Mutating an antibody Fv against a VOC domain-containing protein

The starting design is an antibody Fv that sits across a pair of strands and their connecting loop on a VOC domain-containing protein. The structures and binding effects described here are inferred by computation, and none has been measured.

Target: MDIKLSQCFIAVDDHEAALGFYRDALGLEVRNDVGFEGMRWVTLGSPTQPEVEVVLEPPVADPGATDADRQAAAELLAKGLLRAVNFRTADCDATFEQIRASGADVLQEPMDQPYGVRDCAFRDPAGNMVRFAQPRK

Starting design: VH: EVQLVQSGAEVKKPGSSVKVSCKASGYTFTDHYISWVRQAPGQGLEWMGVISPRYGITNYAQKFQGRVTITADESTSTAYMELSSLRSEDTAVYYCARERRKDDDDKRYWGQGTLVTVSS VL: NFMLTQPHSVSESPGKTVTISCTRSSGSIGRLYVQWYQQRPGSAPTTVIYENNKRPSGVPDRFSGSIDSSSNSASLTISGLKTEDEADYYCQSFDSFEQAYVFGGGTKLTVL

Structure prediction before any mutation:
């Protein structure tokens, strides 16, 4: 069996705000941008990692979802309880300062972890946790 | 009133290219996606691709990948579809369509269609 | 991509009711919204149903849309058929994995 990860999906509630974070602050490139019935899917990827993509998707695209489901999803998203995404970085402190300068919401300043990484974390505009980890040797 | 006005009918030879224009009016051009759909004589609707005019980002149906190019010119509020290496089976009416936005629209708006005939 | 399969043709008398099916080949029909378009000869398509079962302004309430999860299909129902309803009808949905629009093959409605 030869399978490879190609795409992961992250729910966002405002795609333009999310692009301010993922494209403008993080430097990911937009590879696809498609609308359907007022919903939007934006595909992003790192210039140095062409095989793997992150898709910014609507929080609830399923037409069968109730108003209560949509409300619950919106609340969980805003609290950062739906998704987390980890990125690897060669320099956690430099990455942190660059993203912090964009005005992103800081969840964790750079720190050394007992399990051998130095990492930091931000909240994207939708509420998702986004972590940046520098491996320690 | 939202209007999409397409360029006129064209007759082309096999192996050549065609570029169809779609001029939009009655709304903010960069706020809506523009898609292209074709219909061969007596056949159904076939999606070709879509463009985000704000960013110029395109997504093409796999069948047309490598032969179709969709562009948008914000300054003239005009989208273009170019199909290269034409064959007789590319004879069709080509439509542009403005995609709806949830909560703002209740329908997709279509251009009048452009007949492209490919004959030897 | 999944496919949307429609009957090639249907016919019915004025005043009667017709239902046009749109069956999805893989994955759930309820996954994303289904739209329905009417196309009269020589004209561009127009929307008669959006978001599974909503009608645009100006579309008569005798047009209705529904989803049937057990048969994995969407349906367009036209009651009180009129001769002006004679047209081709297309369903349409979206493949969010391929990020591609999917049209049904179309159904020719004849009003006899």
């Amino acid at each position: 069996m030869d399978i490879k990860l190609s795409q992961c999906f992250i729910a966002v509630d405002d795609h333009e705000a999310a692009l301010g974070f993922y494209r403008d602050a993080l430097g990911l490139e937009v590879r696809n941008d498609v609308g359907f019935e007022g919903m939007r899917w934006v595909t992003l990827g790192s210039p140095t990692q062409p095989e793997v993509e992150v898709v910014l998707e609507p929080p609830v695209a399923d037409p069968g979802a109730t108003d209560a489901d949509r409300q619950a999803a919106a609340e969980l998203l805003a609290k950062g309880l739906l998704r987390a995404v980890n990125f690897r970085t060669a320099d956690c402190d430099a990455t942190f300062e660059q993203i912090r300068a964009s005005g992103a919401d800081v969840l964790q300043e750079p720190m050394d972890q007992p399990y051998g990484v130095r990492d930091c974390a931000f909240r994207d505009p939708a509420g998702n946790m986004v972590r940046f980890a520098q491996p320690r040797k | 009133e939202v209007q999409l006005v397409q360029s006129g009918a064209e007759v082309k030879k096999p192996g050549s290219s065609v570029k169809v224009s779609c001029k939009a009016s009655g709304y903010t051009f960069t706020d809506h996606y523009i898609s292209w759909v074709r219909q061969a004589p007596g056949q159904g609707l076939e999606w070709m691709g879509v463009i985000s005019p704000r960013y110029g980002i395109t997504n093409y149906a796999q069948k047309f990948q490598g032969r179709v190019t969709i562009t948008a010119d914000e300054s003239t509020s005009t989208a273009y579809m170019e199909l290269s290496s034409l064959r007789s089976e590319d004879t069709a009416v080509y439509y542009c369509a403005r995609e709806r936005r949830k909560d703002d629209d209740d329908k997709r708006y279509w251009g009048q269609g452009t007949l492209v005939t490919v004959s030897s | 991509n999944f496919m949307l399969t429609q009957p090639h043709s249907v016919s019915e008398s004025p005043g009667k009711t017709v239902t046009i099916s749109c069956t999805r080949s893989s994955g759930s029909i309820g996954r994303l919204y289904v739209q329905w378009y009417q196309q009269r000869p020589g004209s561009a398509p127009t929307t008669v149903i959006y978001e599974n079962n909503k009608r645009p302004s100006g579309v008569p309430d005798r047009f209705s849309g529904s989803i049937d999860s057990s048969s994995n299909s969407a349906s367009l129902t036209i009651s009180g058929l009129k001769t002006e309803d004679e047209a081709d009808y297309y369903c349409q949905s979206f493949d969010s994995f391929e990020q591609a629009y999917v049209f049904g093959g179309g159904t020719k409605l004849t009003v006899l």

Numbering runs sequentially along each chain. Heavy Tyr33 lies against target Asp33, Val34, Gly35 and Arg40, CDR-H2 reaches a helix at target Glu16, and heavy Arg100 pairs with target Glu37. Several light-chain residues, including Tyr33, Phe94 and Tyr101, gather around target Phe36.

The heavy Y33E mutant is predicted to perform worse against the target than the starting design. The tyrosine hydrogen-bonds to target Asp33 and Arg40 while covering the residues beside them. The glutamate cannot be placed reliably, but losing the ring and putting an acid near target Asp33 are both plausible costs.

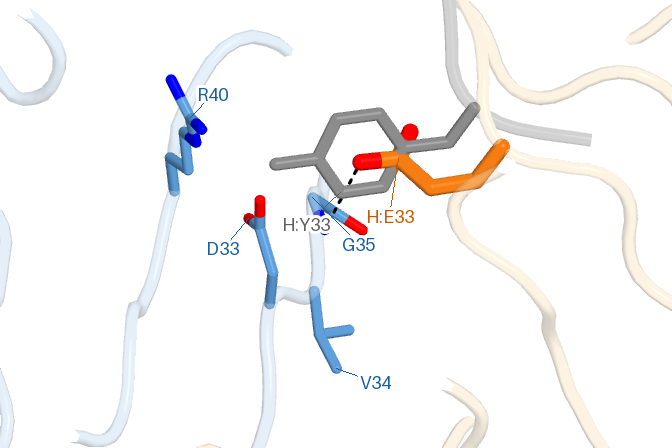
Heavy Y33E, with the old side chain in gray, the new one in orange, and target Asp33, Val34, Gly35 and Arg40 in blue. Throughout, dashed lines are the polar contacts of just the one model drawn; the text goes by what most predictions agree on, which may be fewer bonds.

According to the model, heavy Y33D decreases binding. Its geometry is also uncertain. Aspartate carries the same charge as glutamate with less reach, so it probably replaces little of the tyrosine's contact surface.

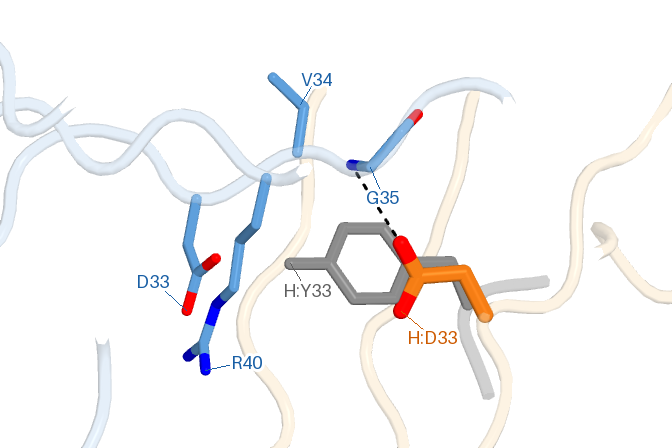
Heavy Y33D beside target Asp33, Val34, Gly35 and Arg40.

Heavy R100P gives a predicted loss of affinity. The arginine holds target Glu37 through both a salt bridge and a hydrogen bond to its backbone. No dependable structure emerges for the mutant, but proline's side chain can supply neither interaction and may also distort CDR-H3.

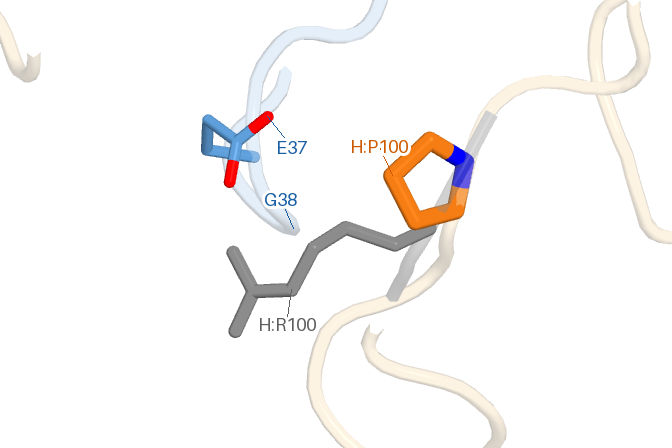
Heavy R100P beside target Glu37 and Gly38.

The calculations indicate that heavy V50T favors complex formation, so it becomes the working design. Valine rests against target Val34, whereas the similarly sized but more polar threonine has no lasting target contact. The benefit may be indirect: heavy Tyr33 gains a hydrogen bond to the backbone of target Val34, although heavy Tyr55 loses one to target Glu16.

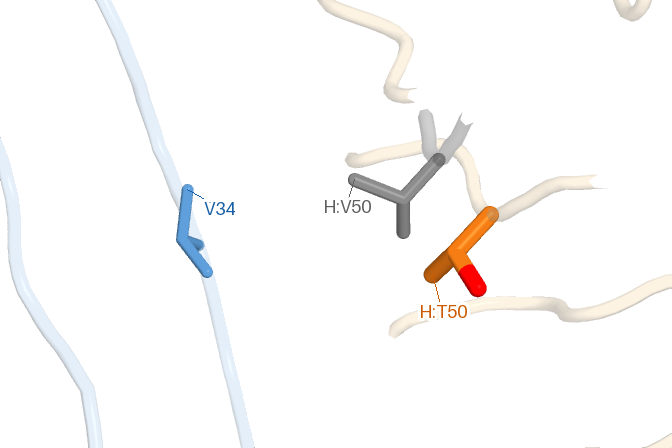
Heavy V50T beside target Val34.

The light Q92M mutant is predicted to bind about as well as the working design and is not kept. Glutamine only grazes target Phe36 and Glu37, while methionine settles against the Phe36 ring. That ring already has several partners, which may be why another adds little.

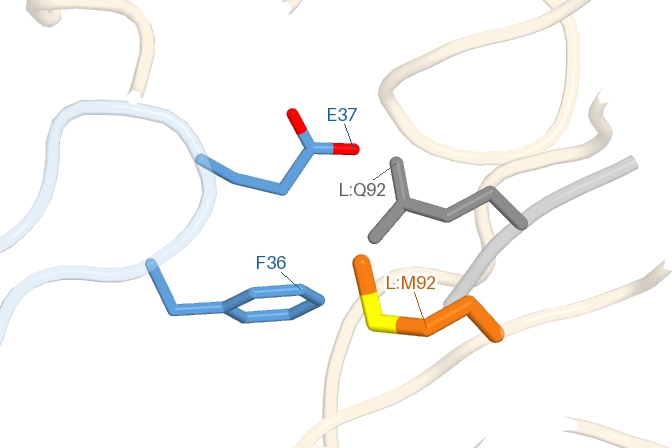
Light Q92M with target Phe36 and Glu37.

In the heavy Y33W mutant, the modelled interaction is weakened. Tryptophan covers the same target residues and bonds to the backbone of target Asp33. However, it gives up tyrosine's hydrogen bonds to the target's Asp33 and Arg40 side chains and Val34 backbone, suggesting that an aromatic ring alone is not enough here.

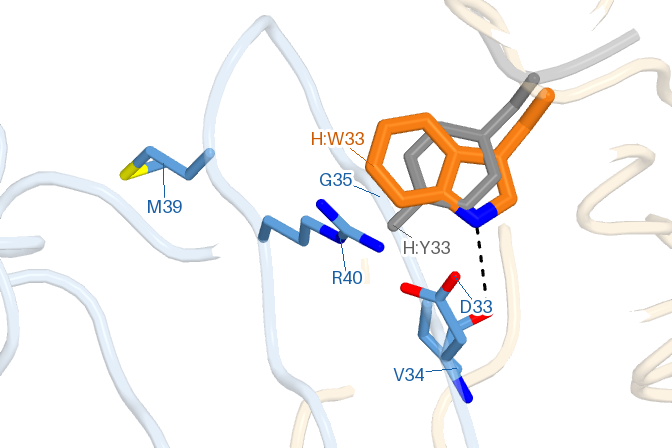
Heavy Y33W among target Asp33, Val34, Gly35, Met39 and Arg40.

Light N52S is expected to perform on a par with the working design, which stays unchanged. Asparagine just brushes target Pro63 and the smaller serine makes no consistent contact, so there seems to be little to lose.

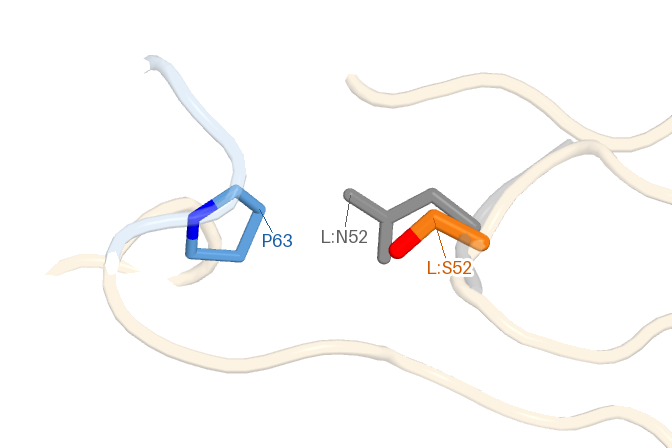
Light N52S near target Pro63.

In the model, heavy Y33N with light Y101L sharply decreases binding. Beyond removing the heavy Tyr33 ring and hydroxyl, this takes away light Tyr101, which leans on target Phe36 and hydrogen-bonds to the backbone of target Gly35. Neither replacement can be positioned with confidence, and the loss cannot be divided between them.

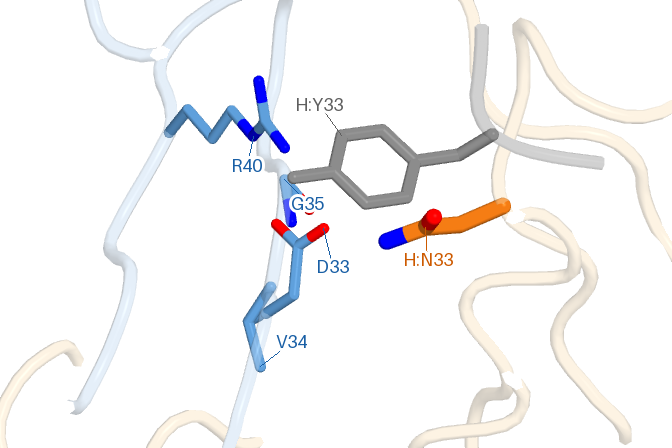
Heavy Y33N with target Asp33, Val34, Gly35 and Arg40.

Heavy T50V with light Y33S comes out at roughly equal predicted affinity, so the working design retains heavy Thr50 and light Tyr33. The restored valine again meets target Val34. Serine keeps contact with target Pro63 but loses the tyrosine's contacts with target Phe36, Met39 and Arg70. The contacts do not readily explain the tie, though it suggests that this tyrosine is replaceable.

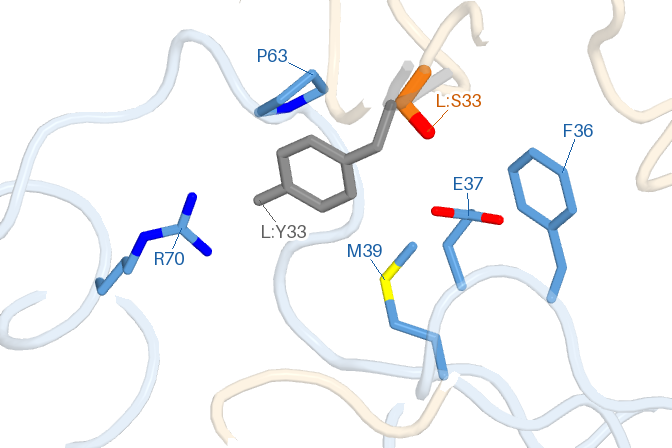
Light Y33S with target Phe36, Glu37, Met39, Pro63 and Arg70.

By calculation, heavy S52R with light Y101F disfavors the complex. Arginine trades serine's hydrogen bond to target Asp33 for salt bridges with target Glu16 and Asp33, but approaches the positive target Arg40, and heavy Arg54 loses its own bridge to Glu16. Phenylalanine still touches target Phe36 but has no hydroxyl for the target Gly35 backbone. Either mutation could be responsible.

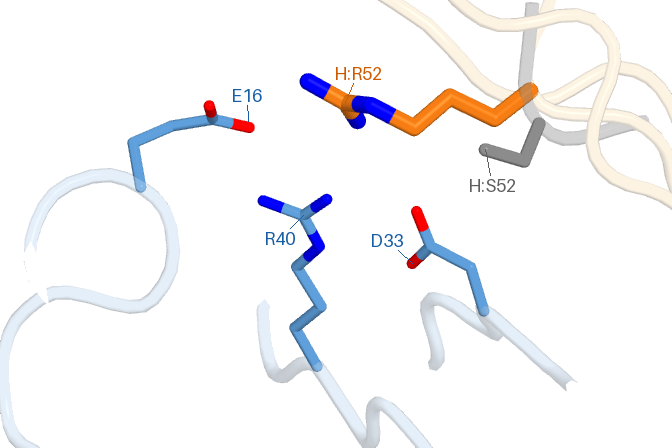
Heavy S52R with target Glu16, Asp33 and Arg40.

The mutant carrying heavy Y33K and light F94W is predicted to be a much weaker binder than the working design. With no trustworthy structure, the reasons are guesses. Lysine probably loses the tyrosine's hydrogen-bond network and may repel target Arg40, while tryptophan may crowd the spot where light Phe94 meets target Phe36.

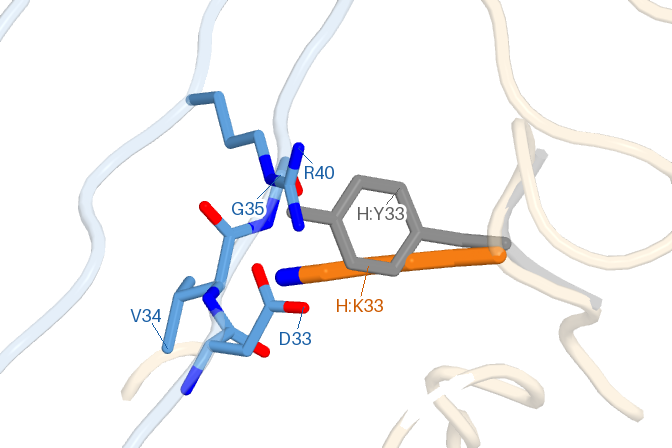
Heavy Y33K laid onto the earlier design's pose, with target Asp33, Val34, Gly35 and Arg40.

With light F94D, the computed interaction is strengthened, and the mutation joins the working design. Aspartate contacts target Phe36, as phenylalanine does. The gains appear elsewhere: heavy Arg108 forms a salt bridge with target Glu37, light Gln35 hydrogen-bonds to the same glutamate, and heavy Lys102 meets target Met39. Perhaps the smaller side chain lets the target loop seat more closely between the chains.

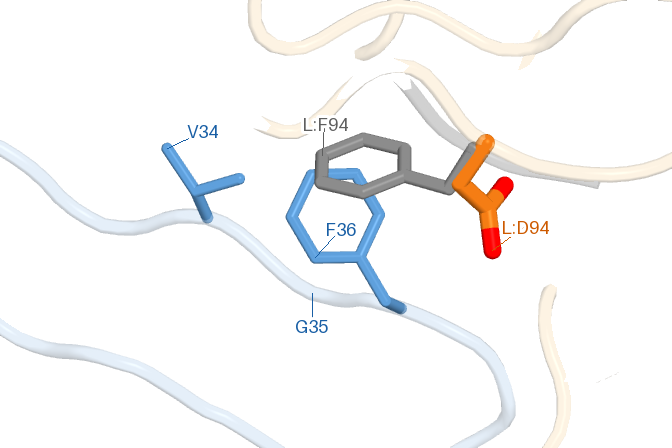
Light F94D with target Val34, Gly35 and Phe36.

Light N52F is predicted to perform far worse than the working design. Phenylalanine presses against target Pro63, which asparagine hardly reaches. That added contact does not explain the loss, but since serine is tolerated here, excess bulk is a reasonable suspicion.

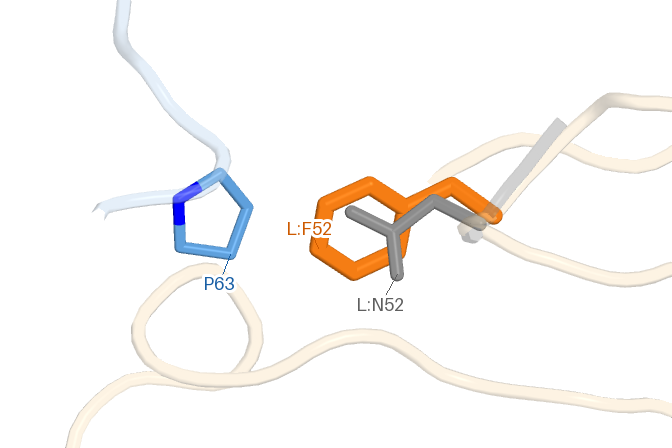
Light N52F near target Pro63.

The model has light D94P with light Y101R decreasing binding. Proline keeps aspartate's contact with target Phe36 and adds target Glu37. Arginine preserves the bond to the target Gly35 backbone but loses tyrosine's packing against Phe36. Heavy Tyr33 also loses its bond to target Arg40, so the pair may shift the wider interface.

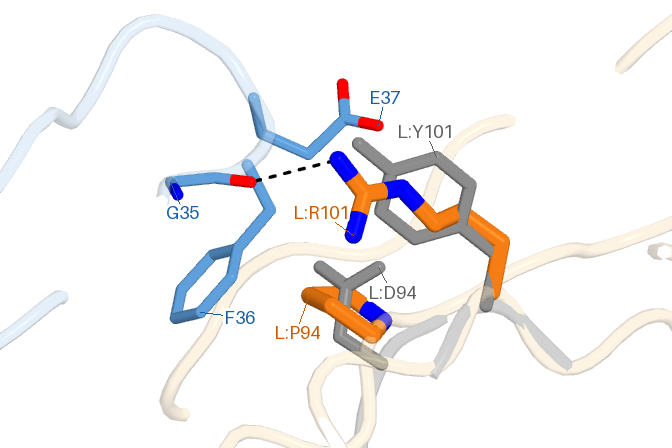
Light Y101R and D94P, with the old binder laid onto the new pose, beside target Gly35, Phe36 and Glu37.

Light D95S brings a large predicted loss of affinity. The aspartate only skims target Phe36, and the mutant's placement is unresolved, so direct contacts offer no explanation. This residue may help hold CDR-L3 in shape.

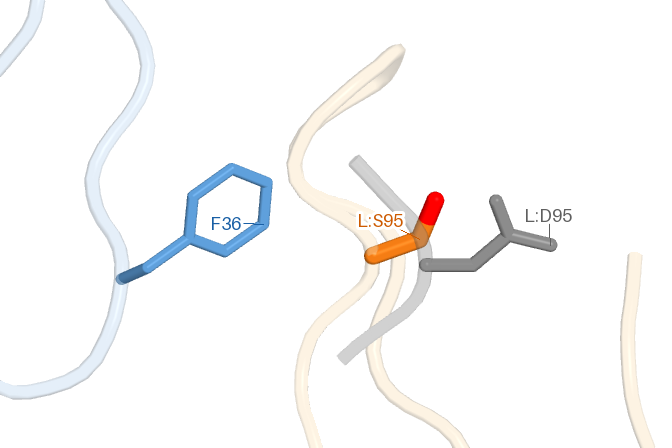
Light D95S laid onto the earlier design's pose, near target Phe36.

The calculations indicate that heavy P53A with light S96Y favors complex formation, and both are kept. Neither proline nor alanine at heavy position 53 consistently touches the target. Light Ser96 scarcely reaches target Phe36, whereas tyrosine lies against both target Phe36 and Trp41. This aromatic packing is a plausible source of the gain, but neither mutation is tested alone.

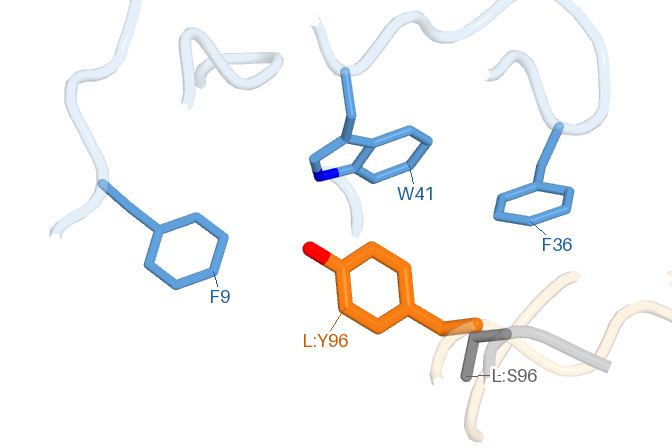
Light S96Y with target Phe9, Phe36 and Trp41.

The best design overall carries heavy V50T and P53A with light F94D and S96Y. It is predicted to bind far better than the starting design, and its interface is modelled with confidence.

Final design: VH: EVQLVQSGAEVKKPGSSVKVSCKASGYTFTDHYISWVRQAPGQGLEWMGTISARYGITNYAQKFQGRVTITADESTSTAYMELSSLRSEDTAVYYCARERRKDDDDKRYWGQGTLVTVSS VL: NFMLTQPHSVSESPGKTVTISCTRSSGSIGRLYVQWYQQRPGSAPTTVIYENNKRPSGVPDRFSGSIDSSSNSASLTISGLKTEDEADYYCQSDDYFEQAYVFGGGTKLTVL

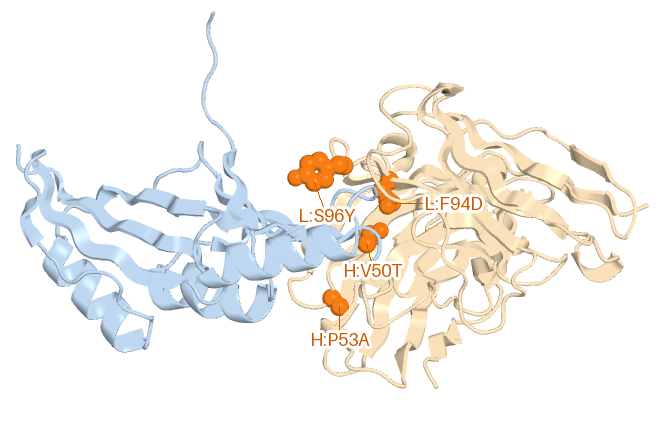
The final complex, with the target in pale blue, the binder in pale orange, and side chains that differ from the start as orange spheres.

The predictions favor a binder that grips the target from Asp33 to Trp41. Heavy position 33 prefers tyrosine to every replacement tried, apparently for both its ring and its hydroxyl. Target Glu37 is best served by positive and polar partners: heavy Arg100, heavy Arg108 and light Gln35. Around target Phe36, the favored arrangement has aspartate at light 94 and tyrosines at light 96 and 101, while a small heavy Ser52 bonds to target Asp33. The evidence for those last three comes only from paired mutations.

Residues with little direct contact matter too, with threonine favored at heavy 50 and aspartate at light 95. The predictions argue against an acid at heavy 33, proline at heavy 100 and a bulky ring at light 52, and against assuming that an extra contact means tighter binding.